# Mutating a nanobody against an ASCH domain-containing protein

Target, an ASCH domain-containing protein: MKALTVKQPWALAIILDGKDVENRSRPTKYRGQLYIHAGKGWAPEGSDTVFQLTGVHYSTGSLAHGMVIGTVDLIDCHHASECADWAETGSACSEWALADQWHWILTNPRALACPFPEKGKLGLWNLAEVP

Starting nanobody, numbered sequentially along the chain: QVQLVESGGGLVQAEGSLRLSCLVSGDSFDLFAVGWYRQAPGKQREFVARIISFAPDVYADSVRGRFTISKDNSKKTLYLQMGSLQPEDTAVYYCRLTEEGTYWGQGTQVTVSS

Predicted starting complex, target first:
Amino acid sequence: MKALTVKQPWALAIILDGKDVENRSRPTKYRGQLYIHAGKGWAPEGSDTVFQLTGVHYSTGSLAHGMVIGTVDLIDCHHASECADWAETGSACSEWALADQWHWILTNPRALACPFPEKGKLGLWNLAEVP
Amino acid sequence: QVQLVESGGGLVQAEGSLRLSCLVSGDSFDLFAVGWYRQAPGKQREFVARIISFAPDVYADSVRGRFTISKDNSKKTLYLQMGSLQPEDTAVYYCRLTEEGTYWGQGTQVTVSS
């Protein structure tokens, strides 16, 4: 089973707030189910960005850390340079997409009924077992 | 198949109170990632309140202190207690569940008269 470690509040935004693009410095060929692991870090601009896009305010440090919290389907991956024409539209494939990043396209978010602790790893990693 | 049915909406005078309910039917599970949204005429749907099992309850700034979200897992029901209602709270209120998919109710109309 494949997993991805994501800083809060991005991890929760993916599961609950419609964040359908994860921005990464590297691509992946993997497609399919992806477990979202909430890492121990907090993205510095995360609270403000989520609030601007969704109206949901997460206080820094208020969310689960070191836990698998949900799943998505990873359905596409492309570089921002292959995205929509930024000059014509002012936006890429999503309001969540950033310039000069690989856009990992996520759909079908599902929250786990029983989130469980797990150590995070860099990049795409293998989750050995789900309790 | 999961279905969400909102009830408890209606017409209420300003400063009044109302309690909304959302009954979840379908596969058995606890209400661990559930919330309320609303859509006023001519506006986009906006967040109101949310319960998540691994974090504190979250409220939009516009309703904090006036609305209270709660749940009863034994009845598979989500509640929104709305107090100190104002005309700007007039909207269709939707419940939402994120579990084995994202599910929305059909909505219940709340109208607050001045």
């Amino acid at each position: 089973m494949k997993a991805l470690t994501v800083k809060q509040p991005w991890a929760l935004a993916i599961i609950l707030d419609g964040k359908d693009v994860e921005n990464r410095s590297r691509p992946t060929k993997y497609r399919g189910q992806l477990y979202i692991h909430a890492g121990k870090g907090w993205a510095p601009e995360g609270s403000d960005t989520v609030f601007q896009l969704t109206g949901v305010h997460y206080s820094t440090g208020s969310l689960a850390h070191g836990m698998v919290i949900g799943t998505v389907d990873l359905i596409d991956c492309h570089h921002a340079s292959e995205c929509a024409d930024w000059a014509e539209t002012g936006s890429a494939c999503s309001e969540w997409a950033l310039a000069d990043q690989w856009h990992w396209i996520l759909t079908n978010p599902r929250a786990l009924a029983c989130p469980f602790p797990e150590k995070g790893k860099l990049g795409l990693w293998n989750l050995a077992e789900v309790p | 198949q999961v279905q969400l049915v909102e009830s408890g909406g209606g017409l209420v005078q300003a400063e009044g109170s109302l309690r909304l309910s959302c009954l979840v039917s379908g596969d058995s599970f606890d209400l661990f990632a559930v919330g309320w949204y609303r859509q006023a005429p001519g506006k986009q749907r906006e967040f109101v309140a949310r319960i998540i099992s691994f974090a504190p309850d979250v409220y939009a700034d516009s309703v904090r202190g006036r609305f209270t979200i709660s749940k009863d897992n034994s009845k598979k029901t989500l509640y929104l207690q709305m107090g100190s209602l104002q005309p700007e709270d007039t909207a269709v209120y939707y419940c939402r569940l994120t579990e084995e998919g994202t599910y929305w109710g059909q909505g219940t109309q709340v109208t607050v008269s001045s």

All structures and binding changes here are a computer model's predictions, not measurements.

## V58->Q

Q: The starting nanobody is the baseline, and its V58, in CDR2, rests against target Y58. Can you tell me whether V58->Q damages the interface?

A: Yes, predicted binding suffers, so the baseline stays. The mutant cannot be placed reliably, leaving the cause unclear.

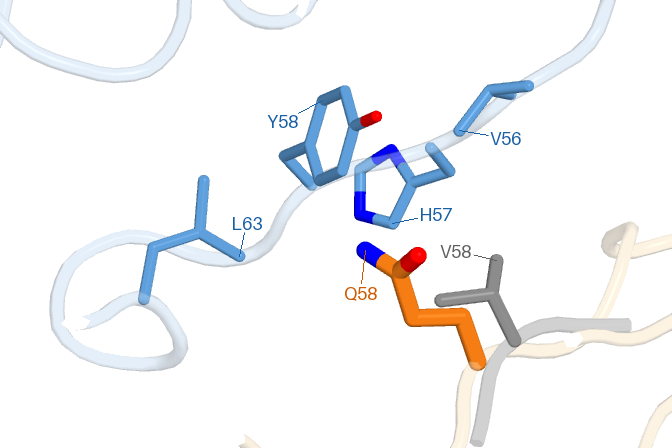
V58->Q near target H57 and Y58, with the old side chain gray, the new orange and target residues blue. In every panel, a dashed line is a polar contact in that particular model; the text counts only contacts that most of the models share.

## R50->H

Q: Binder R50, in CDR2, touches target L16, salt-bridges D17 and hydrogen-bonds to Y58. Does R50->H push affinity up or down?

A: Far down, the model predicts, with no dependable pose. Histidine, shorter and mostly uncharged, probably cannot replace those polar links.

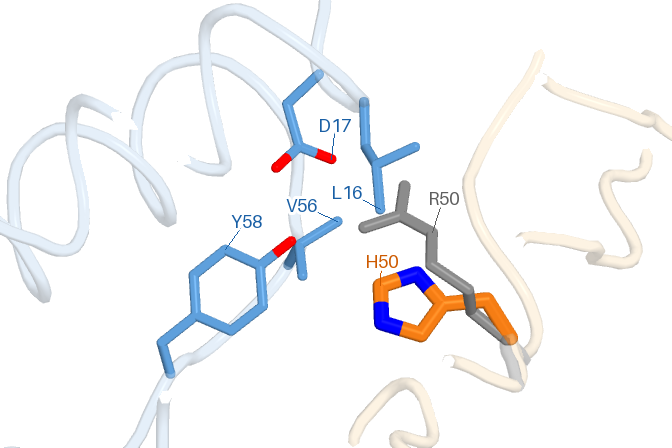
R50->H overlaid on the baseline pose, near target D17 and Y58.

## E99->W

Q: Binder E99, in CDR3, shares a backbone hydrogen bond with target A111. How does E99->W affect the favourability of binding?

A: It is essentially unaffected in the model, so E99 stays. W99 contacts target A113 instead, perhaps an even trade.

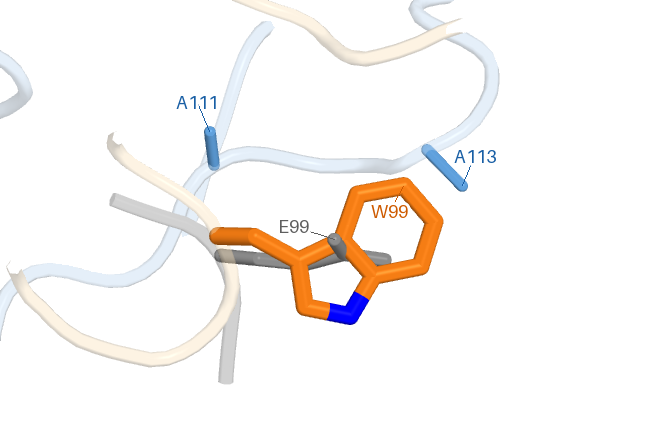
E99->W near target A111 and A113.

## F32->L + F54->G

Q: Binder F32 (CDR1) contacts target A111, L112 and A113, while F54 (CDR2) contacts target L12, A64, I69 and P115. Does F32->L + F54->G harm the interface?

A: Yes, predicted binding suffers badly, and no convincing pose emerges. Removing both rings probably strips away hydrophobic packing, though their shares cannot be separated.

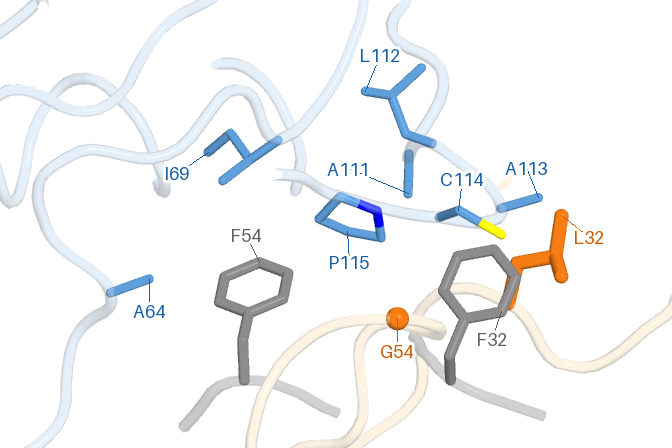
F32->L + F54->G near target A64, I69, A111 and P115.

## T98->W

Q: Binder T98, in CDR3, lies against target L16. Which way would you expect T98->W to move affinity?

A: Sharply up in the prediction, and this mutant becomes the baseline. W98 packs against target L16 and hydrogen-bonds to its backbone, a bond that binder R96 gives up. The broad indole ring probably covers the leucine better than threonine can.

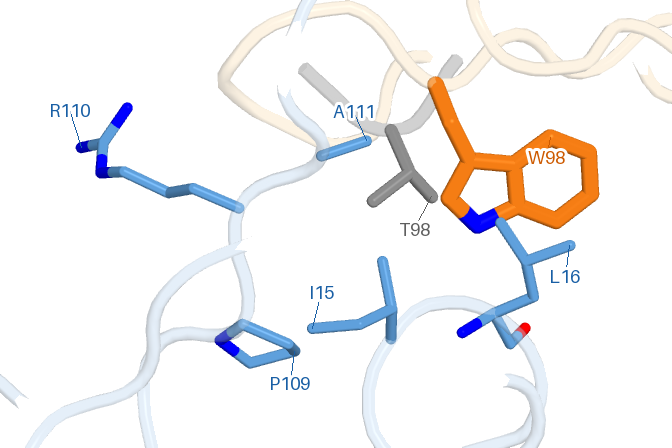
T98->W near target I15 and L16.

## V58->Q + E100->G

Q: Binder V58 contacts target Y58, and E100, in CDR3, grazes target P109, R110 and A111. What does V58->Q + E100->G do to the favourability of binding?

A: It goes up in the model, and both mutations join the baseline. Q58 hydrogen-bonds to the backbone of target H57, G100 pairs backbone to backbone with target A111, and binder framework residue D61 meets target F51. Glycine's flexibility may let CDR3 settle closer. V58->Q alone hurts the starting design, but W98 is now present too, so neither mutation earns sole credit.

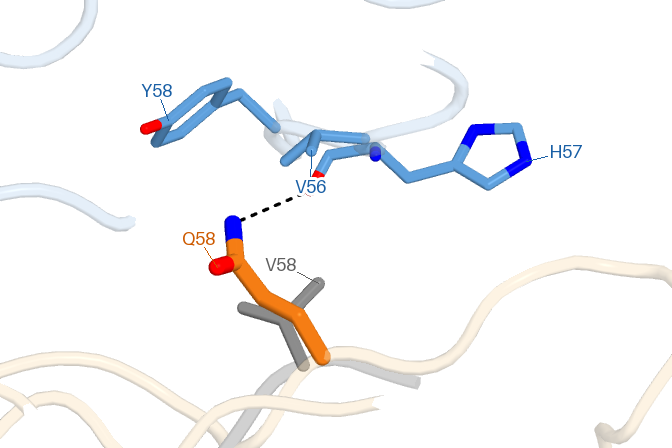
V58->Q near target V56, H57 and Y58.

## F32->L + R50->Y

Q: Binder F32 now nestles among target L12, I15, L16, I69, A111 and P115, while R50 still engages target L16, D17 and Y58. Does F32->L + R50->Y damage the interface?

A: Yes, predicted binding falls steeply, and the pose is uncertain. Leucine offers less surface and tyrosine cannot form a salt bridge, so either could be responsible.

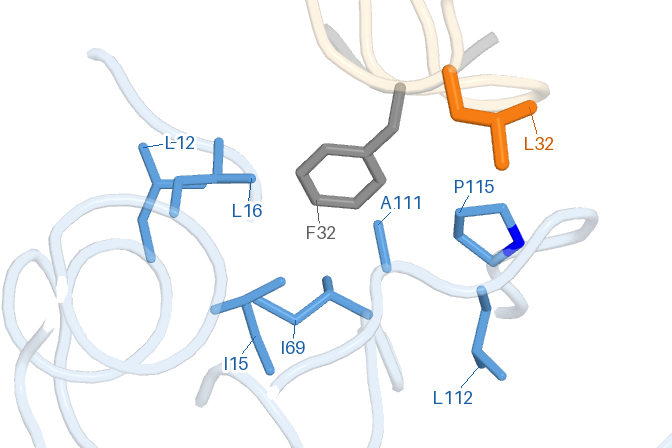
F32->L near target L12, I15, L16 and I69.

## G101->E

Q: Binder G101, in CDR3, only brushes target P109 and R110. In your opinion, does G101->E raise or lower affinity?

A: Neither, the prediction suggests, so G101 stays. E101 forms a salt bridge with target R110, but at the interface's edge this may merely replace favourable contacts with water.

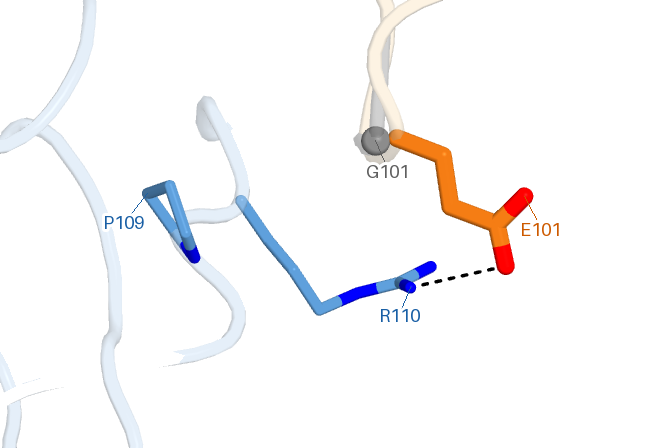
G101->E near target P109 and R110.

## W98->D

Q: In the current baseline, binder W98 packs against target L16 without the earlier hydrogen bond. How is the favourability of binding affected by W98->D?

A: It drops sharply in the model. D98 still touches target L16 and binder R96 regains its bond to that backbone, while binder P56 loses target S62. A small, charged side chain is probably poor cover for leucine.

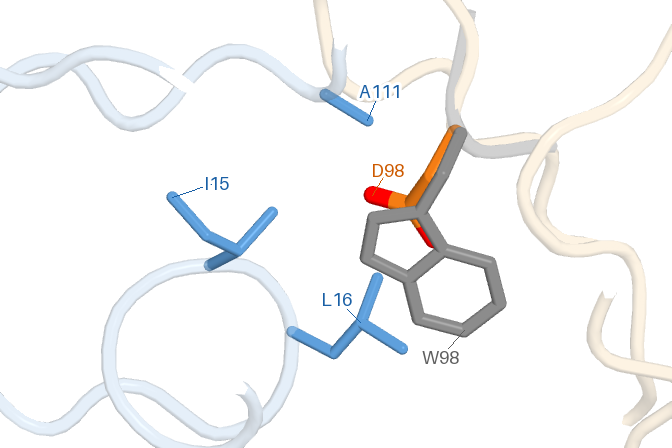
W98->D near target I15 and L16.

## F54->T + G100->R

Q: Binder F54 now contacts target L12 and A64, and G100 bonds to the backbone of target A111. Does F54->T + G100->R hurt the interface?

A: Yes, binding likely suffers in this prediction. T54 keeps only target A64, and the backbone of R100 bonds to target R110 instead. Reduced packing, the shifted bond or both could explain it.

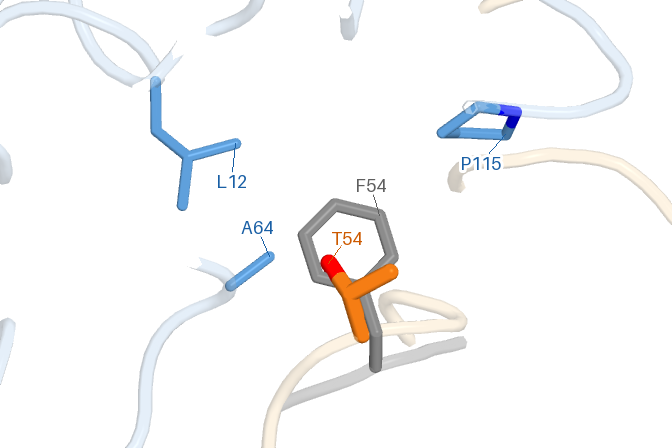
F54->T near target L12 and A64.

## E99->D

Q: Binder E99 now just skims target A111. Would E99->D push affinity up or down?

A: Neither direction, computationally, so E99 remains. D99 lightly touches target A111 and A113. With tryptophan also tolerated earlier, this side chain seems to matter little.

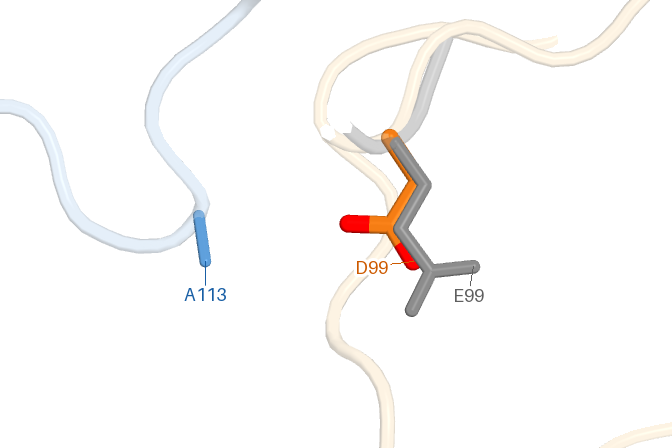
E99->D near target A113.

## Q58->R

Q: Binder Q58 hydrogen-bonds to the backbone of target H57. How does Q58->R change the thermodynamics of binding?

A: Predicted binding becomes much less favourable, with no trustworthy pose. Arginine can also donate hydrogen bonds, but its length and charge may not fit here.

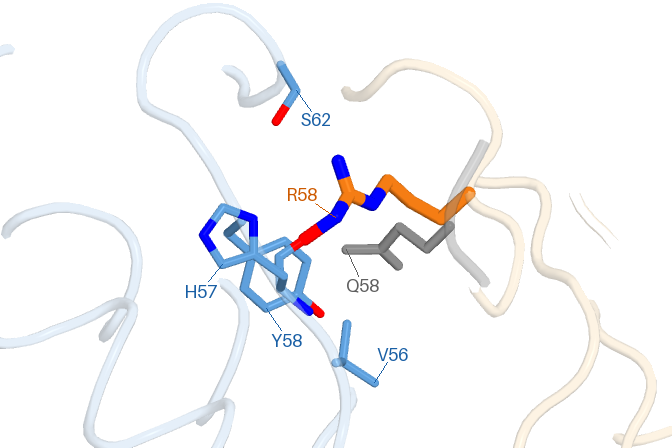
Q58->R near target H57 and Y58.

## F32->L + G101->E

Q: Binder F32 occupies the hydrophobic patch around target L12, L16 and I69, while G101 grazes target P109 and R110. Can you say whether F32->L + G101->E damages the interface?

A: Yes, predicted binding weakens. L32 retains only target A111, although E101 salt-bridges target R110 and binder F54 reaches target I69. Since G101->E alone is neutral on this baseline, losing the ring at 32 is the likely cause.

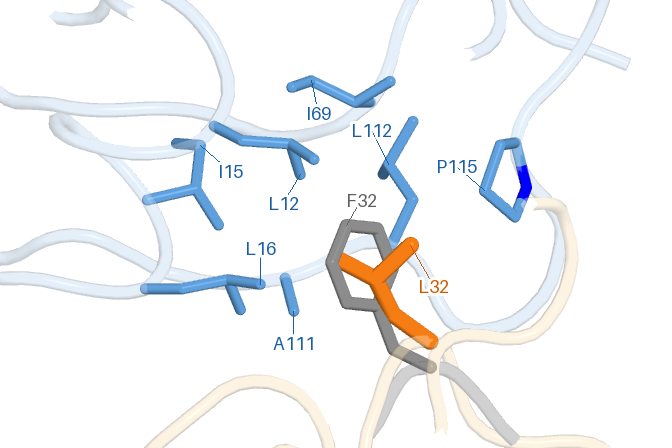
F32->L near target L12, I69 and A111.

## R96->F

Q: Binder R96, in CDR3, now has only glancing contact with target L16. What is your view on how R96->F shifts affinity?

A: Far down, by prediction, and the mutant has no reliable placement. So slight a contact does not explain this; arginine may help shape the binder's own loop.

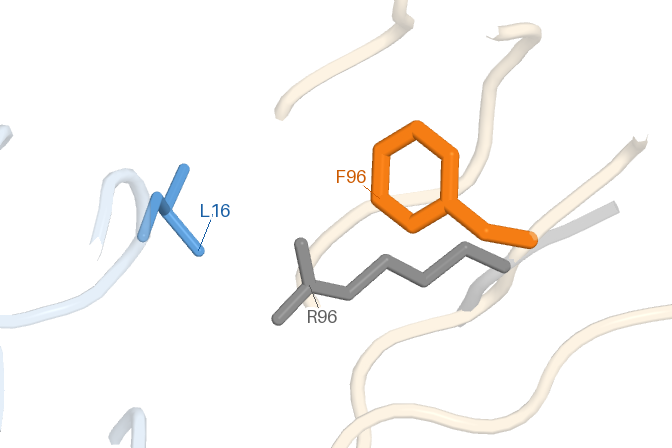
R96->F near target L16.

## R50->P

Q: Binder R50 still contacts target L16 and bonds to D17 and Y58. How does R50->P affect the favourability of binding?

A: It falls steeply in the model, leaving the pose unresolved. Proline lacks the reach and charge for those bonds, and may also distort the backbone.

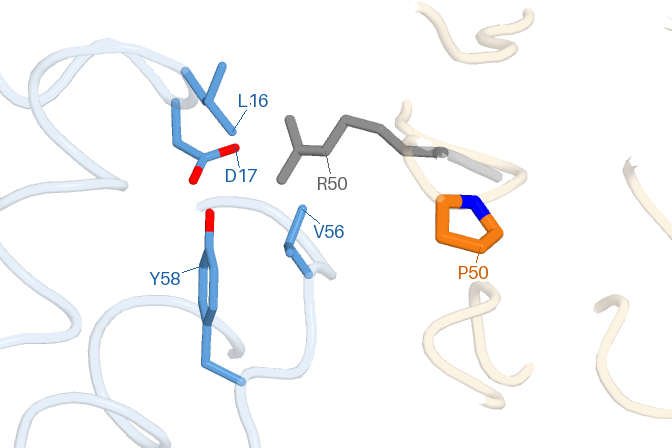
R50->P overlaid on the baseline pose, near target D17 and Y58.

## R96->F + G100->L

Q: Binder R96 skims target L16, while G100 shares a backbone bond with target A111. Does R96->F + G100->L impair the interface?

A: Yes, predicted binding suffers greatly, without a credible pose. R96->F alone already causes a large loss, so this says little about leucine at 100.

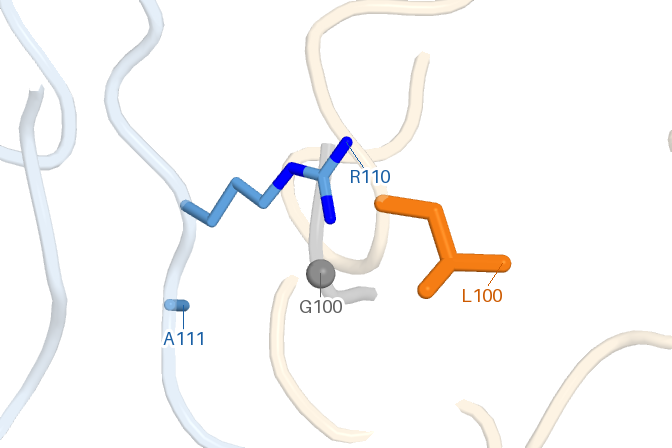
G100->L near target R110 and A111.

## The final design

The best design carries T98->W + V58->Q + E100->G. It has a confidently modelled interface and far better predicted binding than the start.

Final sequence: QVQLVESGGGLVQAEGSLRLSCLVSGDSFDLFAVGWYRQAPGKQREFVARIISFAPDQYADSVRGRFTISKDNSKKTLYLQMGSLQPEDTAVYYCRLWEGGTYWGQGTQVTVSS

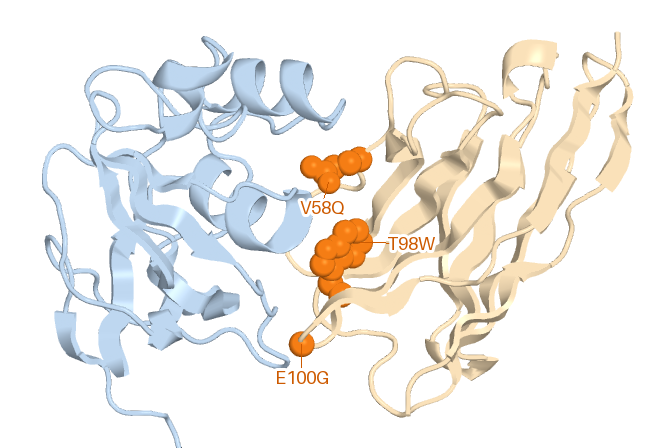
The final complex, with the target pale blue, the binder pale orange and mutated side chains as orange spheres.

## What this target wants

The predictions favor covering the target's hydrophobic patch with large aromatic side chains. Binder F32 spans target L12, I15, L16, I69, A111 and P115, and W98 covers target L16, supported by binder A33 and I52. Binder F54 adds packing on target L12 and A64, though it is never mutated alone.

Among polar contacts, they favor arginine at binder position 50, whose length and positive charge serve target D17 and Y58. Binder Q58 and G100, beneficial as a pair alongside W98, bond to the backbones of target H57 and A111.

The modelled results argue against shrinking binder residues 32 or 98, replacing R50, or introducing arginine at 58 or phenylalanine at 96. The mutations tried at binder positions 99 and 101 bring no predicted gain, even when they add a salt bridge.